# Side-chain changes in a nanobody designed against a tRNA methyltransferase

The target is tRNA (cytidine(56)-2'-O)-methyltransferase from Haloarcula marismortui.

Target sequence: MKDSPQVTVLRLGHRPGRDERMTTHVGLTARALGADKVVLANAARNQADTVIDITDRFGGPFDVASTEEPKRLIRDFEGRVVHLTMYGEPVQEVEADVREANTAEPLLVVVGAEKVPFEVYEHADWNVGVTNQPHSEVASLAVFLDRLFEGRELDREWENPDRVVVPQETGKRVVDPDEE

Starting nanobody, numbered sequentially along the chain: DVQLVESGGGLVQAGGSLRLSCAASGFTGSIIREYWGRQAPGKGREWVSGINVVRGRIAYASSVKGRFTISRDNAKNTLYLQMNNLKPEDTALYYCAKTYVGYDSSGRIQLGTYWGQGTQVTVSS

Co-folded model of the target and the binder:
């Protein structure tokens, strides 16, 4: 979010043929709900391109990057690390501490994958559960980001869009902001 | 038997210093984070400073950065908080915490946090 230290989302892993929709949704959710950047696995190039295309069309700022070394990125991150996992501490019990830390330092929010290496749990400053029940990583990310930003992300203004959705009671309206 | 025992609190005038200690015993599993929190009367808990033991990173809340220093003595298994240039708004119950990760008997990830009872710091103007 603007006026705050950077919030980066990292998705662990990407299984071709299995994770395409999930990886795209993590990227789009990170963008839409106030994160500044998403880092995806190198194998997820198509999904990264989709998020870049959406950013170009509907505005930014939002950065998309890739990595082959997600565990090194976590280990070496110059900031605080949150790992979203059903085994973690309930989000409502730790969110105030995470918000306070993010006033001073960048935040890395780690989501995914099917099997999480033990060292990801070890390297995280918080392991956080959005409930302690199984559900999707996209749902965990969405709830966590909304609580982190306390709803401010829902009113975010976008820079340099080619298309603007105008809220309607019925139907849809999409405009080019440069047109009358 | 896991125990965290804080000491070193007390009454001090503004501008003064205190050094808090947290002695630890009885831990098993991997300790991943050690930190100090505080709770002022009528307020929620507030994170103050911590050490990510695995990454070797130290962090401070913005309200204490430059005034407080966290450190650890591995030989004594003791966590410290040196508090300098204390202000009345630093008045709180200060507690240490340690977060661990391991496996339970079924091989599932088990995470948890142990807390000390706290030591009172009162800063008079």
């Amino acid at each position: 979010m603007k006026d705050s230290p950077q919030v980066t989302v990292l998705r662990l892993g990407h299984r071709p043929g299995r994770d395409e929709r999930m990886t795209t949704h993590v990227g789009l959710t990170a963008r839409a709900l106030g994160a500044d950047k998403v880092v995806l696995a190198n194998a997820a190039r198509n999904q990264a391109d989709t998020v870049i295309d959406i950013t170009d069309r509907f505005g930014g700022p939002f950065d998309v990057a890739s990595t082959e070394e997600p565990k090194r990125l976590i280990r070496d991150f110059e900031g605080r690390v949150v790992h979203l996992t059903m085994y973690g501490e309930p989000v409502q019990e730790v969110e105030a501490d995470v918000r306070e830390a993010n006033t001073a330092e960048p935040l890395l929010v780690v989501v995914g994958a099917e099997k999480v290496p033990f060292e990801v749990y070890e390297h995280a400053d918080w392991n956080v559960g959005v409930t302690n029940q199984p559900h999707s990583e996209v749902a965990s990310l969405a709830v966590f980001l909304d609580r982190l930003f306390e709803g401010r992300e829902l009113d975010r203004e976008w820079e340099n869009p080619d298309r603007v959705v105008v809220p309607q009671e019925t139907g849809k309206r999409v405009v080019d902001p440069d047109e009358e | 038997d896991v125990q965290l025992v804080e000491s070193g609190g007390g009454l001090v005038q503004a501008g003064g210093s205190l050094r808090l200690s947290c002695a630890a015993s009885g831990f098993t599993g991997s300790i991943i984070r050690e930190y100090w929190g505080r709770q002022a009367p009528g307020k929620g808990r507030e994170w103050v400073s911590g050490i990510n033991v695995v990454r070797g990173r130290i962090a401070y809340a913005s309200s204490v950065k430059g005034r407080f220093t966290i450190s650890r003595d591995n030989a004594k298994n003791t966590l410290y908080l040196q508090m300098n240039n204390l202000k009345p708004e630093d008045t709180a119950l200060y507690y240490c915490a340690k977060t661990y990760v391991g496996y339970d008997s079924s091989g599932r990830i088990q995470l948890g946090t142990y807390w000390g009872q706290g030591t009172q710091v009162t800063v008079s103007s």

All structures and outcomes here are computational predictions, and binding has not been measured.

## CDR2 and CDR3 at the target surface

R108N, in the binder's CDR3, is predicted to be neutral, and the starting design remains the parent sequence. The arginine has no stable partner on the target, and the asparagine only grazes target Y87, so there appears to be little to lose or gain.

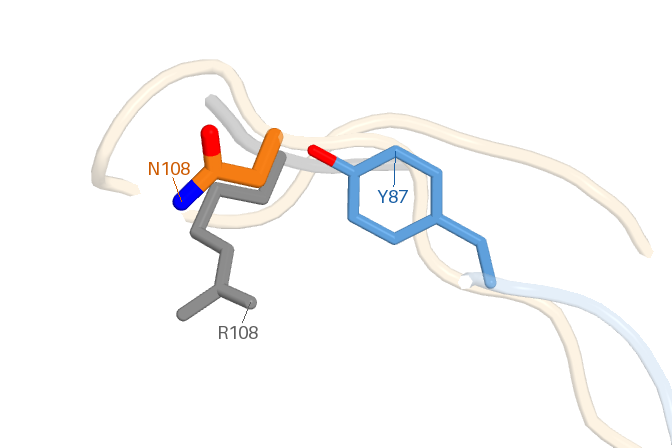
R108N beside target Y87, with the old side chain in gray, the new one in orange and the target in blue. Here and below, any dashes link polar atoms that lie close in one sampled model; some don't hold up in repeat predictions, and the text doesn't count them.

V54A, in CDR2, comes out level in the prediction and is not kept. Alanine rests against target E122 and H123 as valine does, which suggests that the extra methyl groups of valine add little.

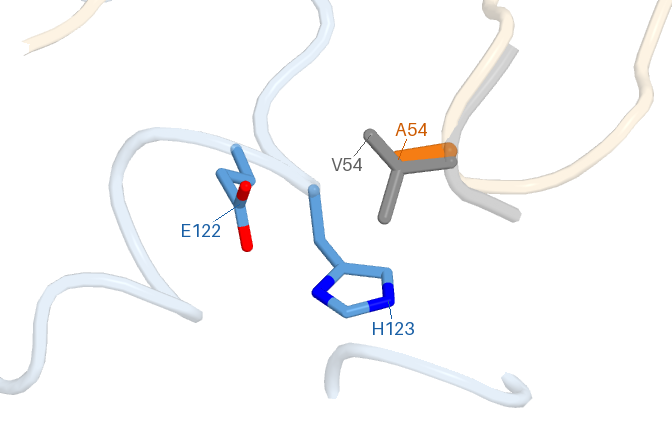
V54A with target E122 and H123.

With I58P, also in CDR2, the modelled interaction gets stronger, and this variant becomes the parent sequence. Isoleucine makes no lasting target contact, and proline only brushes target R80 and E105. Nearby, binder N52 trades its hydrogen bond to target D125 for bonds to the backbone of E122 and A124, and the backbone of binder R57 now bonds to target R80. Proline restricts backbone rotation, so it may act by shaping the loop for its neighbours.

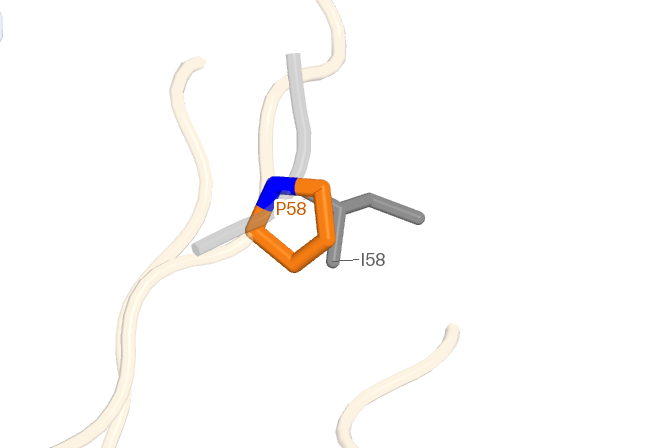
I58P in CDR2, with no target residue near enough to be drawn.

A59D, at the next CDR2 position, is expected to hurt severely and is discarded. Alanine sits against target R80, whereas the aspartate variant cannot be placed reliably on the target. Although an acid might seem a natural partner for arginine, target D97 and E105 are also close, so charge repulsion or the cost of burying a carboxylate may be responsible.

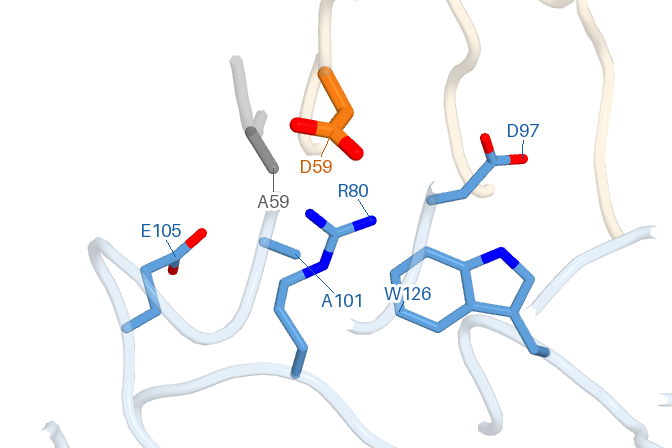
A59D among target R80, D97, A101, E105 and W126.

## CDR3 along the aromatic and acidic patches

The CDR3 change V101I makes no appreciable difference to the prediction and is not adopted. Both side chains lie against the rings of target F118 and Y121. This hydrophobic patch seems to accept the extra carbon without rewarding it.

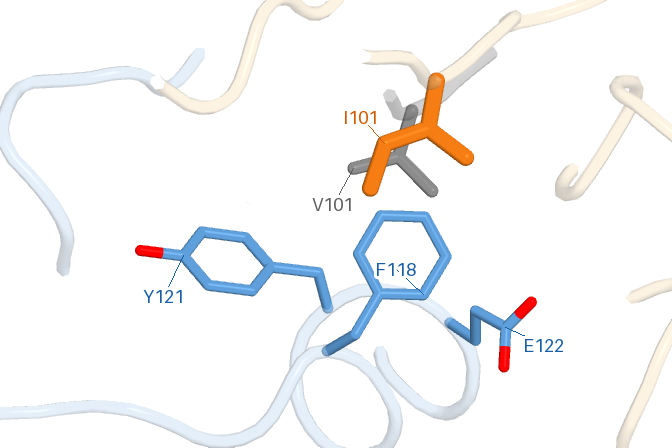
V101I with target F118, Y121 and E122.

T113R, late in CDR3, comes out slightly behind in the prediction, so the parent sequence stands. Threonine scarcely reaches target E89, while arginine forms salt bridges with E89 and E93. These contacts do not explain the result, although exposed salt bridges often repay little of the cost of shedding water and immobilising a long side chain.

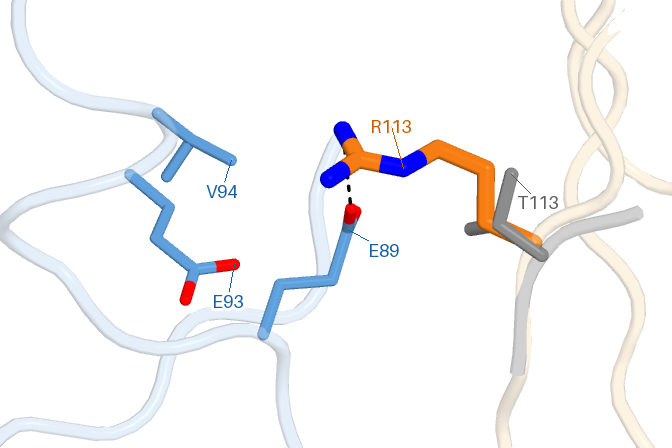
T113R facing target E89, E93 and V94.

A variant combining V54A in CDR2 with T99V and T113R in CDR3 is predicted to be beneficial, and all three changes enter the parent sequence. Binder A54 keeps the contact with target H123, V99 is as marginal to target E89 as threonine is, and R113 again pairs with target E89 and E93. Neither V54A nor T113R helps alone, which points to T99V or to a joint effect, but T99V is not tested by itself.

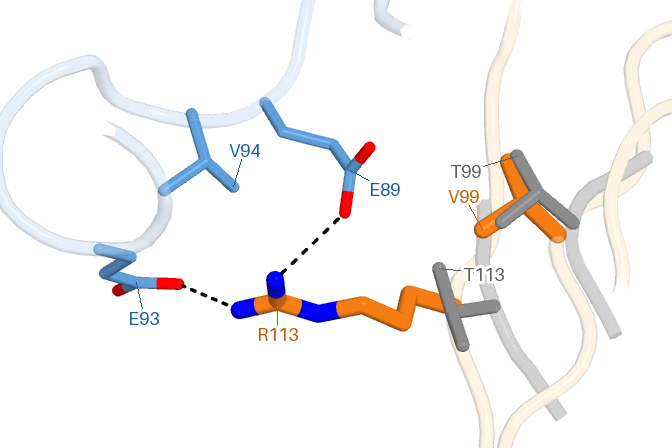
T113R and T99V with target E89, E93 and V94.

R113N weakens the modelled interaction, and arginine stays. The salt bridges to target E89 and E93 give way to a hydrogen bond with E89, and binder R33 loses its own salt bridge to E89. Loss of charge is an incomplete explanation, since uncharged threonine edges out arginine in the earlier comparison. Asparagine may instead disturb the pairing of R33 with E89.

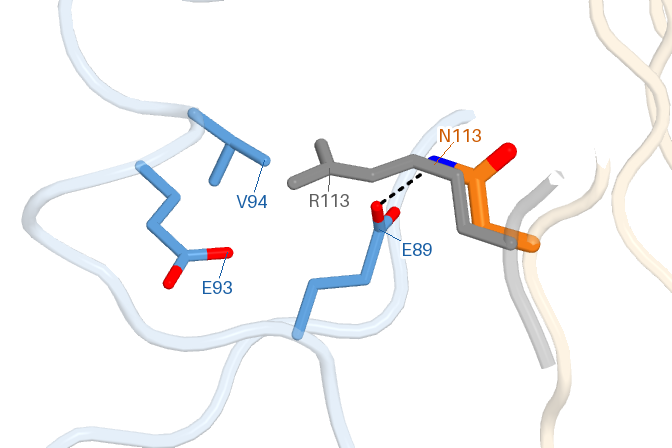
R113N near target E89, E93 and V94.

R108Y is expected neither to help nor to hurt, and is left out. Arginine and tyrosine both merely skim target Y87. Together with the asparagine variant, this suggests that position 108 of CDR3 is peripheral and tolerates quite different chemistry.

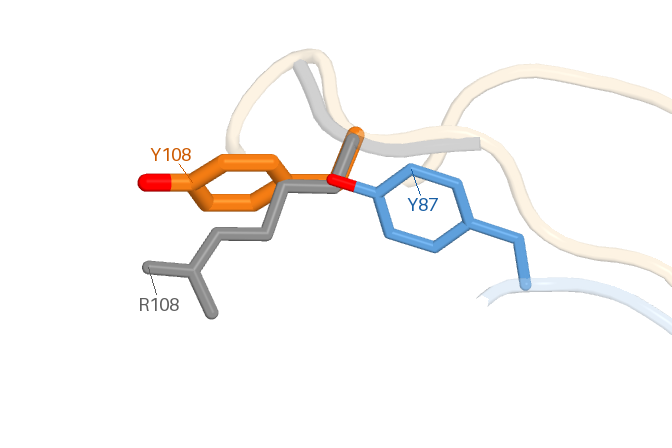
R108Y next to target Y87.

## Charged contacts across the CDRs

R33K, in CDR1, is predicted to be strongly deleterious and is rejected. Arginine forms a salt bridge with target E89, donates a hydrogen bond to the backbone of D125 and lies along D125 and W126. Lysine keeps only the salt bridge, and binder framework residue W47 also comes away from target D97, E100 and A101. Positive charge alone appears insufficient at a site that uses the flat shape and hydrogen bonding of the guanidinium group.

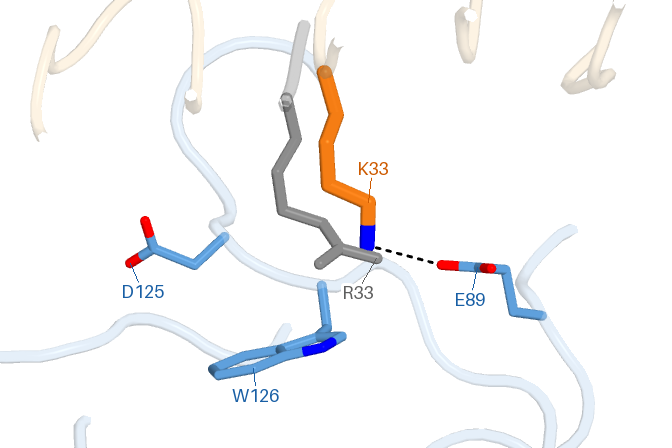
R33K with target E89, D125 and W126.

The CDR3 reversion R113T leaves the modelled interaction about as strong as before, and the parent sequence retains arginine. The salt bridges to target E89 and E93 disappear, leaving a faint contact with E89. They therefore seem dispensable, and the gain from the earlier triple change more likely comes from T99V, alone or with V54A.

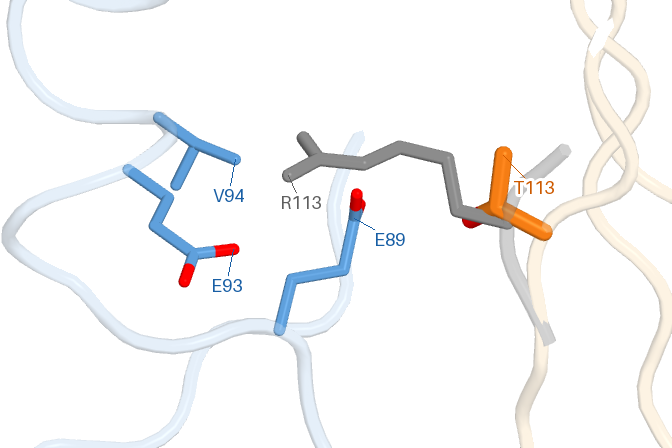
R113T beside target E89, E93 and V94.

In CDR2, R57K comes out behind in the prediction and is dropped. Arginine hydrogen-bonds to the backbone of target F77 and leans on E78. Lysine replaces these contacts with a salt bridge to E78, while the main-chain bond to target R80 persists. The new charge pair may hold the loop less favorably, but the contacts give no firm explanation.

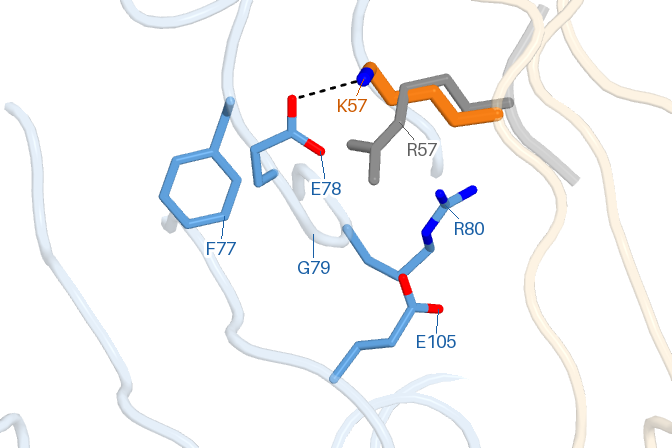
R57K with target F77, E78, G79, R80 and E105.

Together, R33N in CDR1, P58Y in CDR2 and V101Y in CDR3 are expected to hurt greatly, and none is carried forward. Binder N33 bonds to the backbone of target A124 and D125 but lacks the arginine's contacts with E89 and W126. Binder Y58 hardly engages the target, while Y101 stays on target F118 and adds a hydrogen bond to E122. Earlier variants make the loss of R33 and P58 plausible causes, though the effects cannot be separated here.

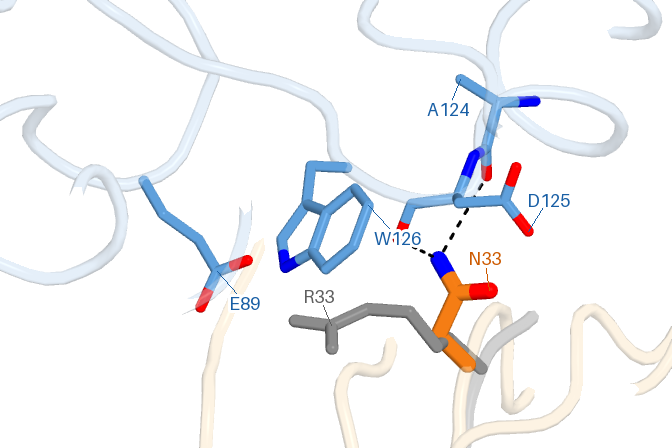
The R33N change of this variant, with target E89, A124, D125 and W126.

## The aromatic patch and the CDR2 edge

With I109M in CDR3, the modelled interaction gets much weaker, so isoleucine remains. Both residues contact target Y87, F118 and Y121, so the identity of the partners does not explain the loss. The compact, branched isoleucine may fit these rings better than flexible methionine. Binder N52 also loses contact with target H123, hinting at a wider shift.

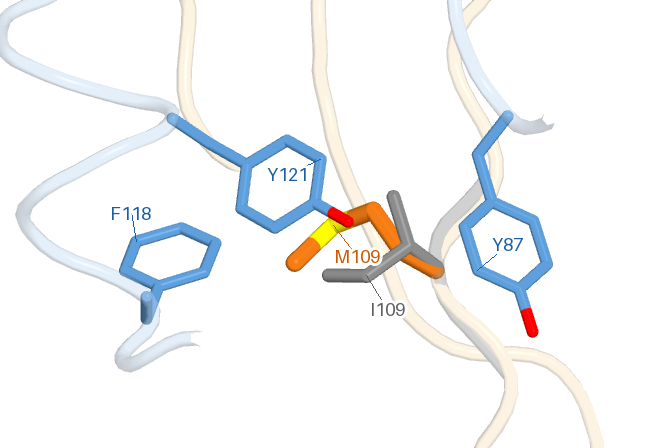
I109M against target Y87, F118 and Y121.

R57S, in CDR2, comes out slightly ahead in the prediction and joins the parent sequence. Serine gives up the contacts with target F77 and E78, keeps the main-chain bond to R80 and adds a side-chain hydrogen bond to the same residue. A small neutral hydroxyl may suit the neighbourhood of this target arginine better than a long cation does, which would also fit the lysine result.

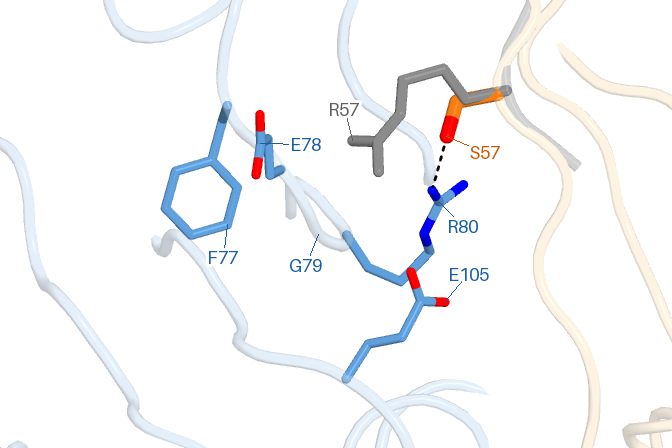
R57S with target F77, E78, G79, R80 and E105.

N52V, in the same loop, is predicted to be deleterious and is not retained. Asparagine hydrogen-bonds to the backbone of target E122 and A124 while touching H123. Valine lies against H123 and D125, but its side chain cannot form hydrogen bonds, which probably leaves those backbone groups less well satisfied. The salt bridge between binder R33 and target E89 is lost as well.

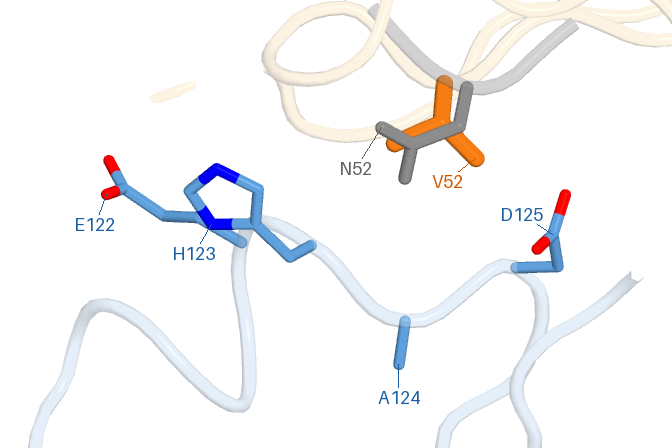
N52V alongside target E122, H123, A124 and D125.

## The surface around target Y121 and N127

The variant carrying I32H in CDR1, S57Q in CDR2 and L111H in CDR3 falls far behind in the prediction and is set aside. Binder H32 keeps the contact with target E122 and adds bonds to the backbone of Y121, E122 and A124. However, binder Q57 loses the hydrogen bonds to target R80, and H111 leaves target Y87 and N127 for E89. Those losses may outweigh the new bonds, but no single change can be blamed.

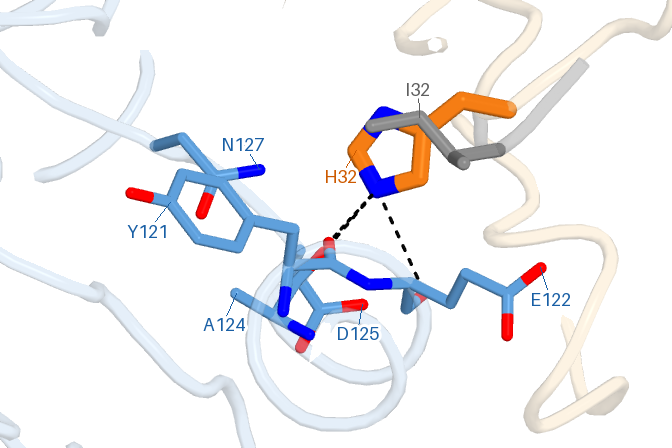
The I32H change of this variant, with target Y121, E122, A124, D125 and N127.

L111M is predicted to be neutral, and the parent sequence keeps leucine. Methionine meets the same target residues, Y87 and N127. Unlike binder position 109, this site seems to tolerate a more flexible aliphatic side chain of similar volume.

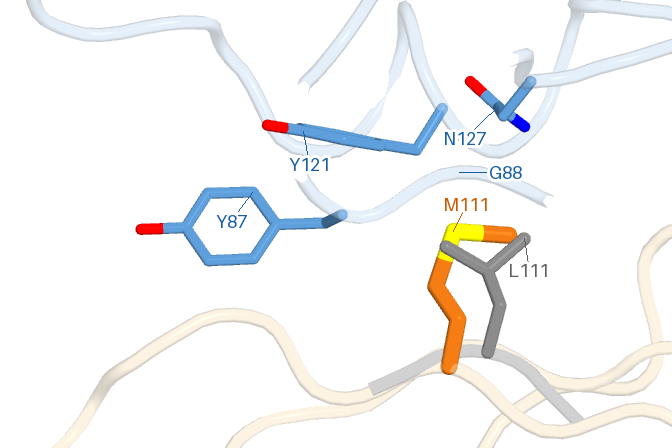
L111M with target Y87, G88, Y121 and N127.

L111Y is expected to hurt substantially and is not taken up. Tyrosine preserves the contacts with target Y87 and N127 and also reaches Y121. Meanwhile, binder R33 parts from target W126, and binder R55 loses its contact with target R75 and its bond to the H123 backbone. The bulky ring may gain its local contact by nudging the other loops out of place.

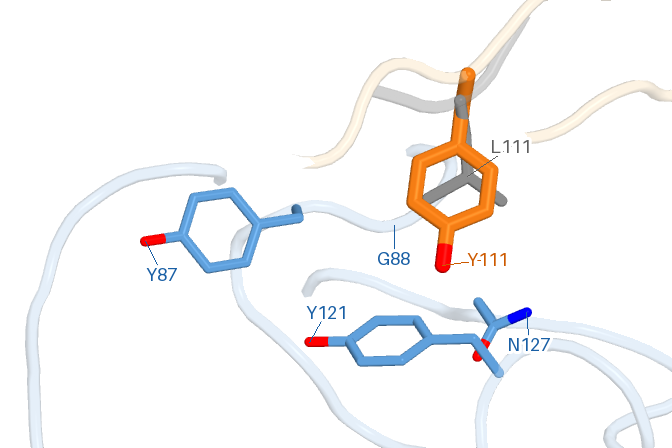
L111Y with target Y87, G88, Y121 and N127.

## The interface as a whole

The best design carries V54A, R57S, I58P, T99V and T113R. It comes out far ahead of the starting nanobody in the prediction, and its interface is modelled with confidence.

Final sequence: DVQLVESGGGLVQAGGSLRLSCAASGFTGSIIREYWGRQAPGKGREWVSGINVARGSPAYASSVKGRFTISRDNAKNTLYLQMNNLKPEDTALYYCAKVYVGYDSSGRIQLGRYWGQGTQVTVSS

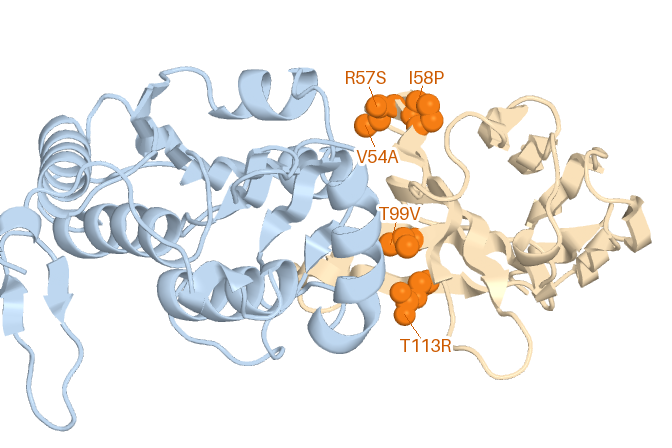
The final complex, with the target in pale blue, the binder in pale orange and the side chains that differ from the start as orange spheres.

The predictions favor a binder that combines hydrogen bonds to the target backbone around E122 to D125 with a close hydrophobic fit on target Y87, F118 and Y121. On the binder, this means arginine at 33, asparagine at 52, isoleucine at 109, valine or isoleucine at 101, and leucine or methionine at 111. Near target R80, they favor a compact CDR2 segment with proline at 58, alanine at 59 and, by a small margin, serine at 57. Valine at 99 may contribute, although its effect is not isolated. Binder R55 and framework residues R45, W47 and S62 also form part of the modelled interface, but their preferences are untested.

Binder positions 54 and 108 tolerate the changes tried, and 113 accepts arginine or threonine better than asparagine. The predictions argue against aspartate at 59, valine at 52 and tyrosine at 111, and also against the seemingly conservative lysine at 33 or 57 and methionine at 109. Overall, they favor preserving side-chain shape and backbone hydrogen bonds over adding salt bridges.